User: The target is UPF0250 protein DEO41_00825 from Betaproteobacteria.

Target sequence: MDSPQTQKTEGIEYPISFPIKVIGHSTPQFEEDVLKILRKHAPDVDDHEVTTSMSNNKTYVSLTCTFCAESLSHLETIYAELKASPSVSIVL

Starting nanobody, numbered sequentially: QVQLVEYGGGSVQAGGYLRLSCVASGSILSLFSMGWYRQAPGKERELVASIFIGGLTGYADSVKGRFTISRDNAKNTVYLQMNSLKPEDTAVYYCAARDLSRPSRLYWGQGTQVTVSS

Predicted complex (target, then binder):
Amino acid sequence: MDSPQTQKTEGIEYPISFPIKVIGHSTPQFEEDVLKILRKHAPDVDDHEVTTSMSNNKTYVSLTCTFCAESLSHLETIYAELKASPSVSIVL
Amino acid sequence: QVQLVEYGGGSVQAGGYLRLSCVASGSILSLFSMGWYRQAPGKERELVASIFIGGLTGYADSVKGRFTISRDNAKNTVYLQMNSLKPEDTAVYYCAARDLSRPSRLYWGQGTQVTVSS
């Protein structure tokens, strides 16, 4: 009956369907580099879950992928690895 | 469920600086990220800077080295320090947030005008 150190928070019930958007410069390696990172951490991502589009000025490429996020640390790991990639400018 | 209010817009001369703030309120315990977008007349709204719950930051290439995003968790406030402002930075700046309870949806502030004259 010891009272645990419980903080009252609005808990998120994982897994959640999470749409990540990754933006980088238009290079031949952009999509490959991003998908390697995503599939390393979410190996069951289907090709139908990935959409790529080019910005209206064609300088940037945007990749959107919806994957099953299993925890906050799962999300944070993916974001950190994407941010560290030289192919990536910004992650949403 | 999440309300965002921007402060700090205004007019400055080129080379000047401004600091924007965005105060978040409401159901904020599951916020994952906050950021700043901007929209110039006749252009698409573009992401400028973002900050994530773990402290990771991101910047558009056009603002790297000039803009700094930061967060004060105690005040639920995100700041955008804008230095070395150029006329090209003239836009309406919007605060945005992503919440893990509805991860497909961005919450938006009302926007604040930044005008940089040469």
């Amino acid at each position: 009956m010891d009272s645990p150190q419980t903080q009252k928070t609005e808990g998120i019930e994982y897994p959640i369907s999470f749409p990540i958007k990754v933006i980088g410069h238009s290079t031949p390696q952009f999509e490959e580099d991003v998908l390697k990172i995503l599939r390393k951490h979410a190996p069951d991502v289907d090709d139908h879950e990935v959409t790529t589009s080019m910005s209206n000025n064609k300088t940037y490429v945007s990749l959107t992928c919806t994957f099953c996020a299993e925890s906050l640390s799962h999300l944070e790991t993916i974001y950190a690895e994407l941010k560290a990639s030289p192919s990536v400018s910004i992650v949403l | 469920q999440v309300q965002l209010v921007e402060y700090g817009g205004g007019s400055v001369q080129a080379g000047g600086y401004l600091r924007l703030s965005c105060v978040a309120s409401g159901s904020i315990l599951s916020l994952f990220s906050m950021g700043w977008y901007r929209q110039a007349p006749g252009k698409e709204r573009e992401l400028v800077a973002s900050i994530f719950i773990g402290g990771l930051t991101g910047y558009a290439d056009s603002v790297k080295g000039r803009f700094t995003i930061s967060r004060d968790n105690a005040k639920n406030t995100v700041y955008l320090q804008m230095n070395s402002l150029k006329p090209e930075d003239t836009a309406v700046y919007y605060c945005a947030a992503r919440d893990l309870s509805r991860p497909s949806r961005l919450y938006w502030g009302q926007g604040t005008q930044v005008t940089v004259s040469s």

Expert: All structures and binding effects here are computed predictions, not experimental measurements.

User: Does changing the binder's T to P at position 57 and S to N at position 104 damage the interface? T57 in CDR2 makes a backbone hydrogen bond to target K83; S104 in CDR3 grazes target P19.

Expert: Yes, binding likely suffers, so the starting design remains the reference. N104 packs against P19, but the K83 bond disappears and binder L56 loses target Y79. Proline may distort CDR2, though neither substitution is isolated.

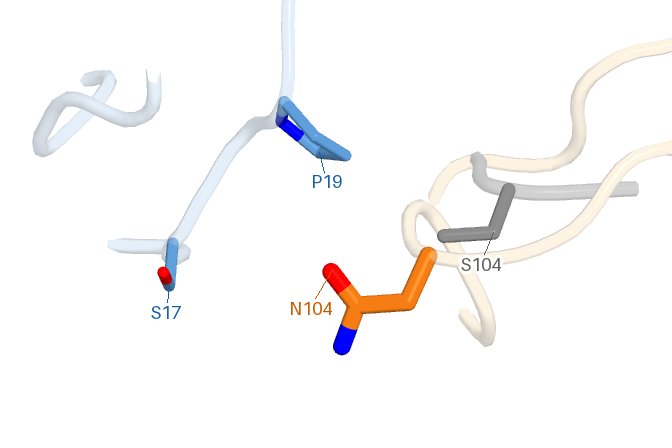
S to N at position 104 near target S17 and P19, with the old side chain gray, the new orange and target residues blue. Throughout, dashed lines are the polar contacts of just the one model drawn; the text follows the consensus of the predictions, so the two can differ.

User: Does S to A at position 50 tighten the hold? This CDR2 serine skims target I90 and V91.

Expert: Seemingly not; the predicted grip stays similar, and the reference stands. Alanine is equally peripheral, suggesting the hydroxyl contributes little in this design.

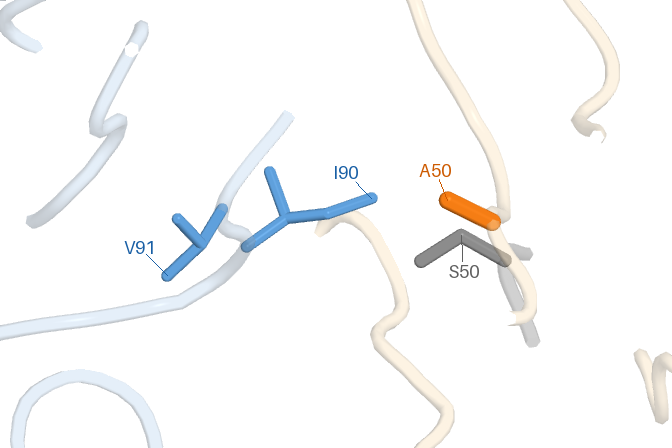
S to A at position 50, beside target I90 and V91.

User: Before I order L to F at position 29 with L to I at position 100, do they hurt binding? L29 in CDR1 brushes target K8, T9 and E10; L100 in CDR3 packs against target I12, I16 and F18.

Expert: Yes, predicted binding suffers. F29 finds no stable partner, I100 loses I16, and the binder shifts, pulling its F32 off target F18 and L72. Isoleucine's earlier branching may fit this hydrophobic patch poorly.

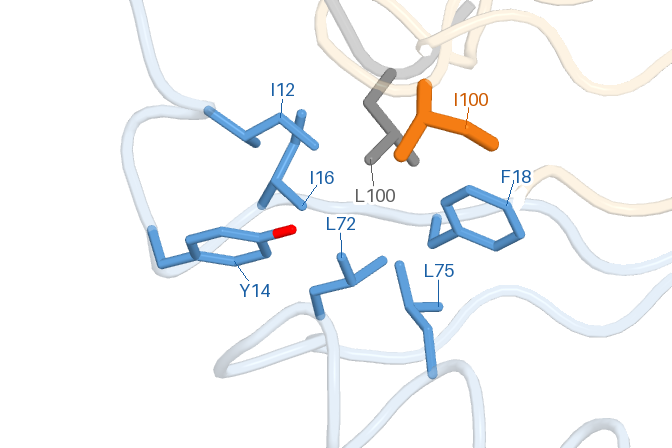
L to I at position 100, near target I12, I16 and F18.

User: Is S to E at position 101 damaging? This CDR3 serine only grazes target I12.

Expert: Yes, binding likely suffers, and no reliable pose emerges. A long side chain may be awkward here, but there are no contacts to confirm that.

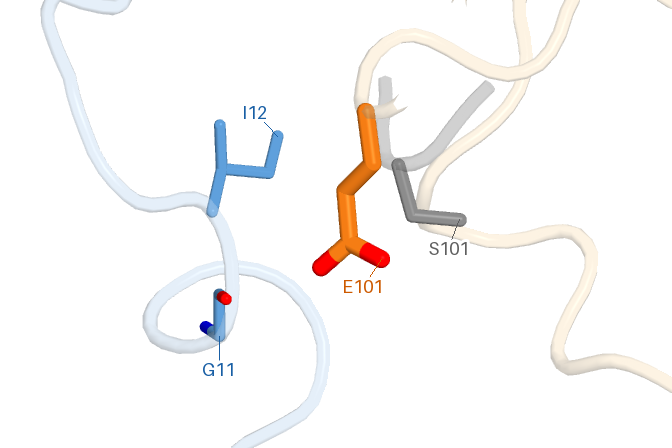
S to E at position 101, near target G11 and I12.

User: Does the mutant with F to I at position 52 and G to S at position 58 hold tighter? In CDR2, F52 rests on target Y79 and L92, while G58 skims target K83 and I90.

Expert: Seemingly yes, by a large predicted margin, making it the reference. I52 packs against the helix at E76 and Y79. S58 packs against I90 and hydrogen-bonds to the V91 backbone, and the binder's Y37 and L47 gain target L92 and I23. A compact hydrophobe and a hydroxyl anchoring the strand may both help; their shares are unknown.

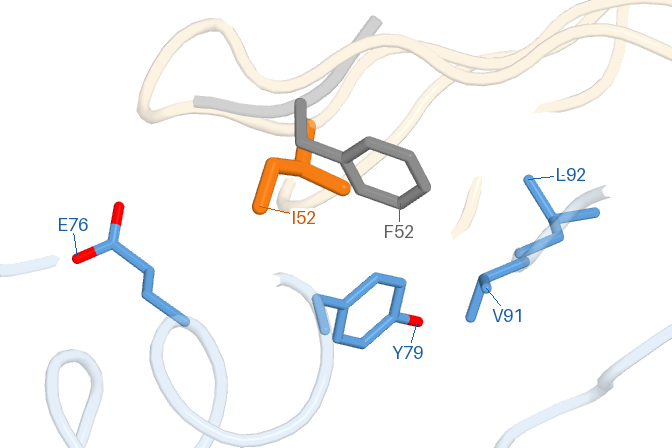
F to I at position 52, among target E76, Y79, V91 and L92.

User: Would I to R at position 52 with L to F at position 100 hurt? I52 contacts target E76 and Y79; L100 now contacts target T9, I12, I16 and F18.

Expert: Yes, predicted binding suffers badly, with no dependable pose. Both replacements are bulkier and may overcrowd their sites.

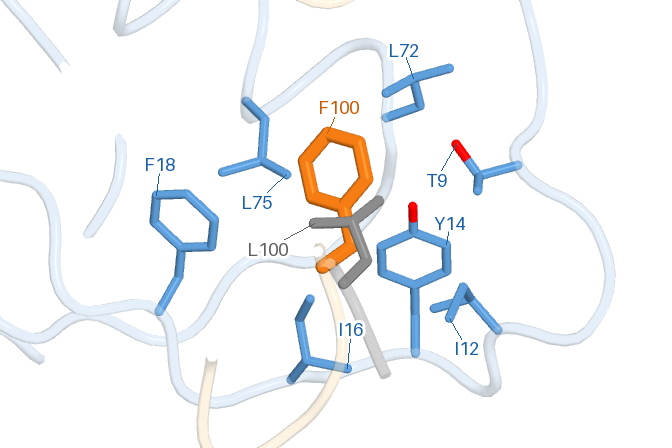
L to F at position 100, overlaid on the earlier pose near target I12, I16 and F18.

User: Do Y to H at position 59 and L to M at position 100 damage the interface? Y59 in CDR2 brushes target S89 and I90; L100 occupies the patch around target F18.

Expert: Yes, likely severely. H59 stays marginal, while M100 keeps I12 and I16 but loses T9 and F18. Unbranched methionine may fill the patch less well, though H59 could contribute.

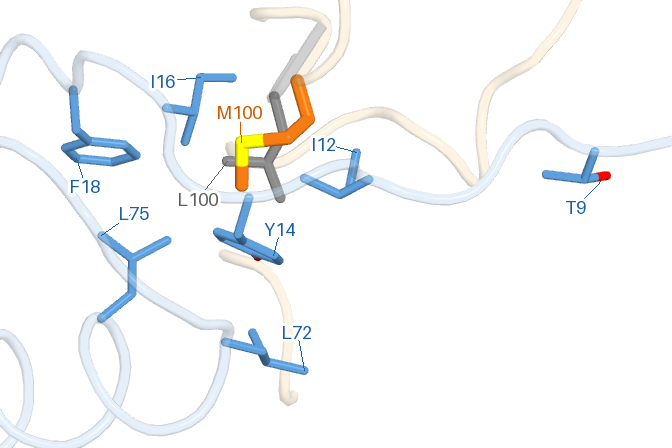
L to M at position 100, near target T9, I12, I16 and F18.

User: Is the hold tighter with I to Y at position 52 and S to F at position 58? I52 lies against the target helix; S58 contacts target I90 and bonds to V91.

Expert: Seemingly not; the modelled grip loosens sharply, leaving no trustworthy pose. Phenylalanine cannot make serine's hydrogen bond, and two added rings probably crowd CDR2.

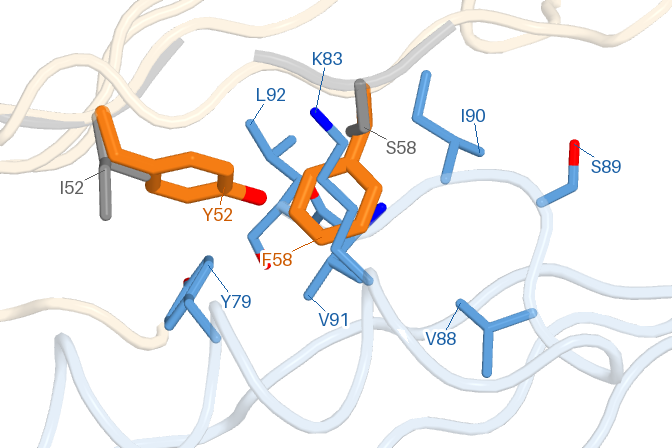
I to Y at position 52 and S to F at position 58, overlaid on the earlier pose near target Y79, I90 and V91.

User: Before ordering G to I at position 35 with S to M at position 101, should I expect harm? G35 in CDR1 grazes target L92, and S101 grazes target I12.

Expert: Yes, predicted binding suffers. I35 packs against L92, but M101 has no lasting contact. The pose shifts, and binder F32 loses target F18 and L72. Added bulk may lever the binder out of place.

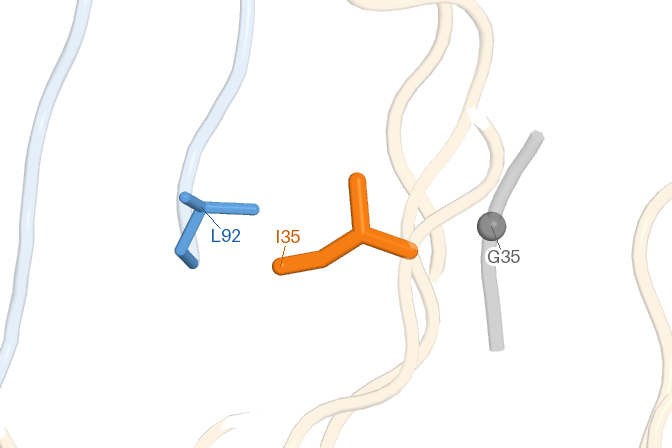
G to I at position 35, beside target L92.

User: Do F to L at position 32 and I to M at position 52 damage the interface? F32 in CDR1 contacts target F18, L72, L75 and Y79; I52 shares Y79.

Expert: Yes, binding likely suffers greatly, and the pose is uncertain. Leucine may be too small to bridge strand and helix as the ring does, but M52 could also be responsible.

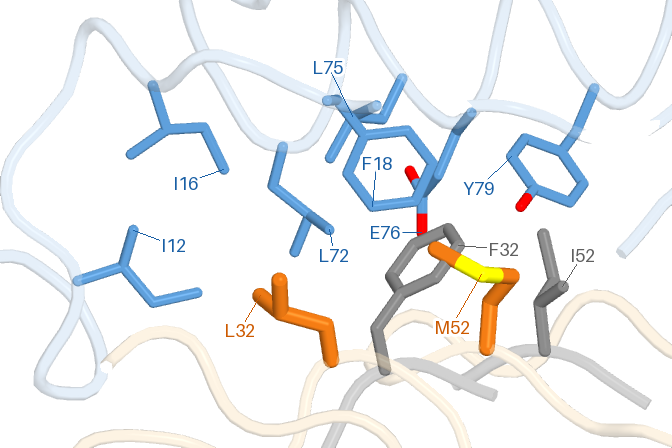
F to L at position 32 and I to M at position 52, near target F18, L72, L75 and Y79.

User: Do L to Y at position 29 and L to Y at position 100 strengthen the grip? L29 skims target T9 and E10; L100 sits against target T9, I12, I16 and F18.

Expert: Seemingly not; predicted binding is far weaker, without a credible pose. A large, polar-tipped ring plausibly misfits the hydrophobic site at 100, although Y29's role is unresolved.

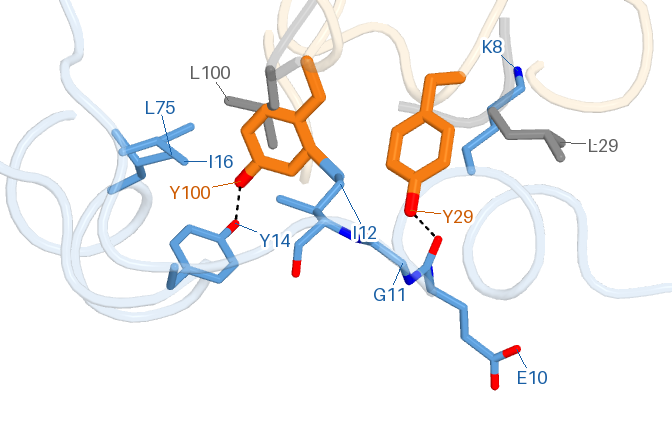
L to Y at positions 29 and 100, near target E10, I12 and I16.

User: Would S to D at position 50 with I to V at position 52 hurt? In this reference, S50 hydrogen-bonds to the target's V91 backbone; I52 contacts target E76 and Y79.

Expert: Yes, heavily, according to the predictions. D50 trades the bond for contact with L92, and V52 keeps only Y79. The binder shifts, and its F32 leaves target L72 and L75. Placing a charge against leucine is probably costly, and valine reaches less far.

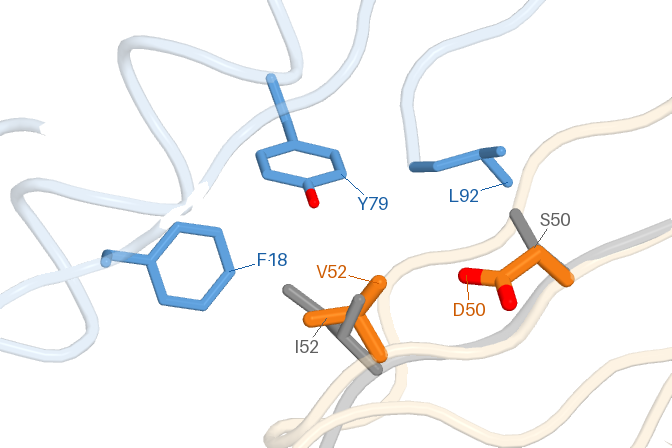
S to D at position 50 and I to V at position 52, with the old binder overlaid on the new pose near target F18, Y79 and L92.

User: Are L to F at position 56 and S to G at position 58 damaging? L56 in CDR2 lies against target Y79, A80 and K83; S58 engages target I90 and V91.

Expert: Yes, binding likely drops steeply. F56 loses Y79, G58 gives up the hydrogen bond, and binder G54 loses its backbone bond to target E76. CDR2 appears to loosen from both helix and strand.

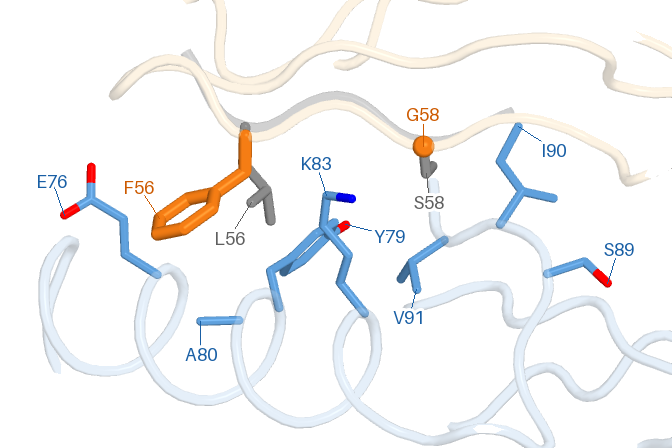
L to F at position 56 and S to G at position 58, near target Y79, K83, I90 and V91.

User: Do I to F at position 53 and L to Y at position 56 tighten the hold? I53 in CDR2 contacts target L72; L56 contacts target Y79, A80 and K83.

Expert: Seemingly not; the predicted grip is much looser. F53 loses L72 and merely brushes E76, Y56 loses Y79, and binder G54's bond to E76 again disappears. Both mutants with a ring at 56 share those last two losses, suggesting leucine seats the loop better.

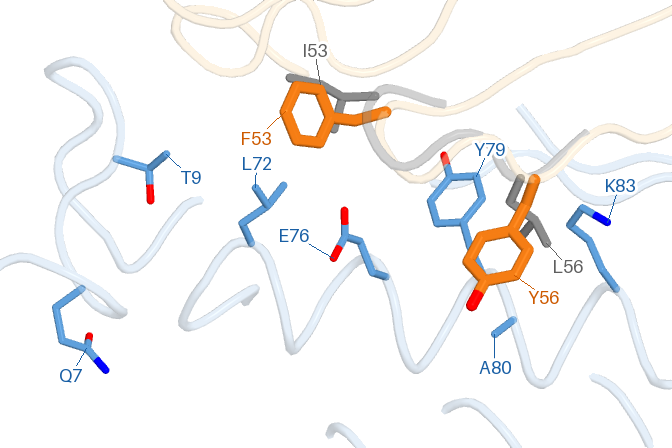
I to F at position 53 and L to Y at position 56, near target L72, E76, Y79 and K83.

User: Before I order L to G at position 100, does it hurt? The leucine packs against target T9, I12, I16 and F18.

Expert: Yes, predicted binding suffers severely, and no pose is reliable. This lone substitution shows that the predictions depend on L100, probably because it covers the hydrophobic patch; glycine may also make CDR3 floppier.

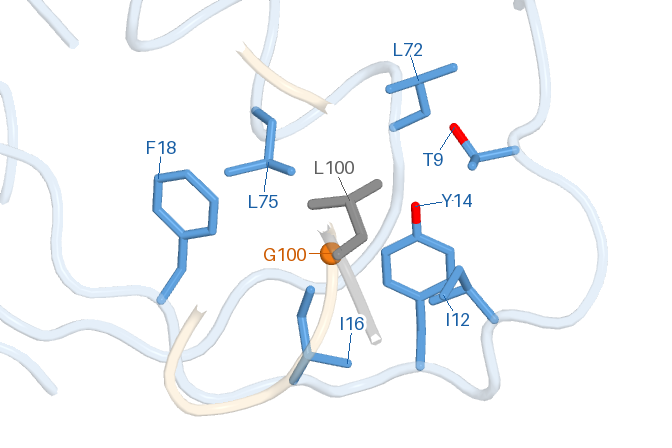
L to G at position 100, overlaid on the earlier pose near target I12, I16 and F18.

User: Do I to L at position 52 and L to M at position 100 damage the interface? I52 touches target E76 and Y79, and L100 the patch around target I16.

Expert: Yes, likely by a lot. L52 swaps E76 for V91 and L92, M100 keeps only I12 and F18, and binder F32 loses target F18 and L72. Shape seems to matter even between similar hydrophobic residues.

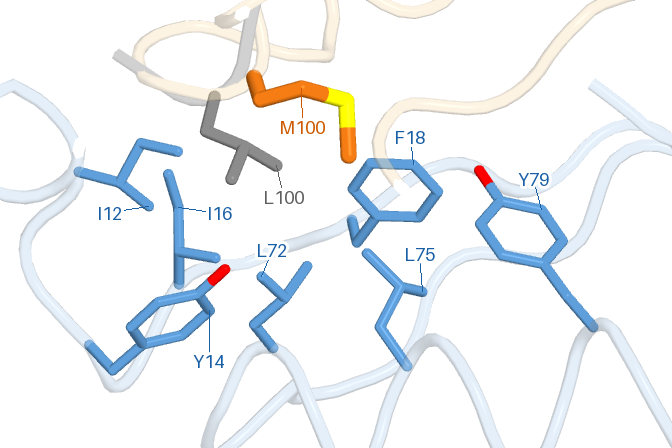
L to M at position 100, near target I12, I16 and F18.

User: Does S to V at position 50 improve the hold? The serine bonds to the target's V91 backbone.

Expert: Seemingly yes; predicted binding improves, and this becomes the reference. V50 packs against L92, and binder D61 adds packing with target Y60. A small hydrophobe beside leucine apparently outweighs losing the V91 bond, along with binder T57's bond to K83 and the Y37 and L47 contacts gained earlier.

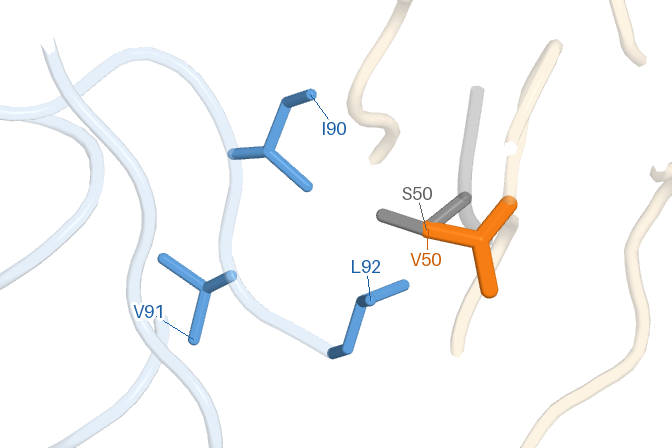
S to V at position 50, beside target I90, V91 and L92.

User: Would V to Q at position 50 with S to M at position 101 hurt? V50 rests on target L92; S101 grazes target I12.

Expert: Yes, predicted binding suffers greatly. Q50 touches L92 and bonds to the V91 backbone, and M101 packs against I12, but binder S58 loses its own V91 bond. Glutamine may displace that anchor, though M101 could share the blame.

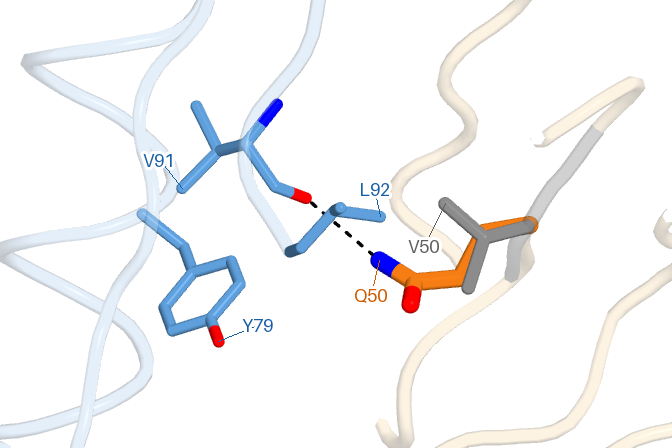
V to Q at position 50, near target Y79, V91 and L92.

User: Which design is best overall, and what does this target want?

Expert: The best carries S to V at position 50, F to I at position 52 and G to S at position 58. It has a confidently modelled interface and is predicted to bind far better than the start.

Final sequence: QVQLVEYGGGSVQAGGYLRLSCVASGSILSLFSMGWYRQAPGKERELVAVIIIGGLTSYADSVKGRFTISRDNAKNTVYLQMNSLKPEDTAVYYCAARDLSRPSRLYWGQGTQVTVSS

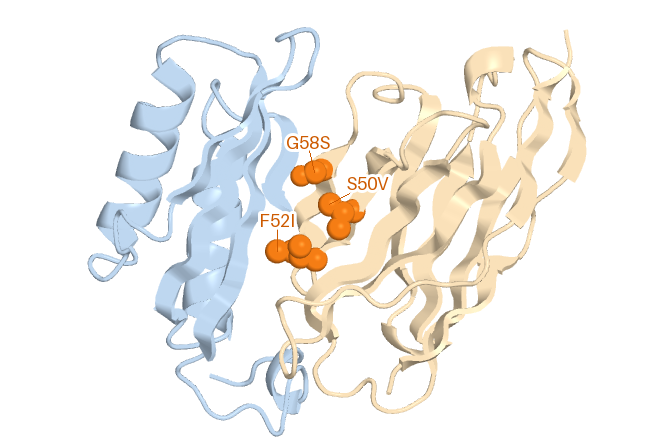
The final complex, with the target pale blue, the binder pale orange and side chains differing from the start as orange spheres.

The predictions favor closely fitted hydrophobic side chains: binder L100 against target T9, I12, I16 and F18, and binder F32 bridging target F18 to L72, L75 and Y79. Along the target helix, they favor aliphatic binder residues I52, I53 and L56, with G54's backbone bonding to target E76. At target I90, V91 and L92, they favor a small hydrophobe at binder position 50 and a hydrogen-bonding serine at 58. Binder L47, D61, R98 and P103 also make contacts but are never varied.

They disfavor replacing L100, adding rings at 53, 56 or 58, placing charged or long polar residues at 50, and enlarging S101. Much of this comes from paired substitutions, so individual blame is tentative. Above all, they disfavor new contacts that come at the cost of F32's packing or S58's hydrogen bond.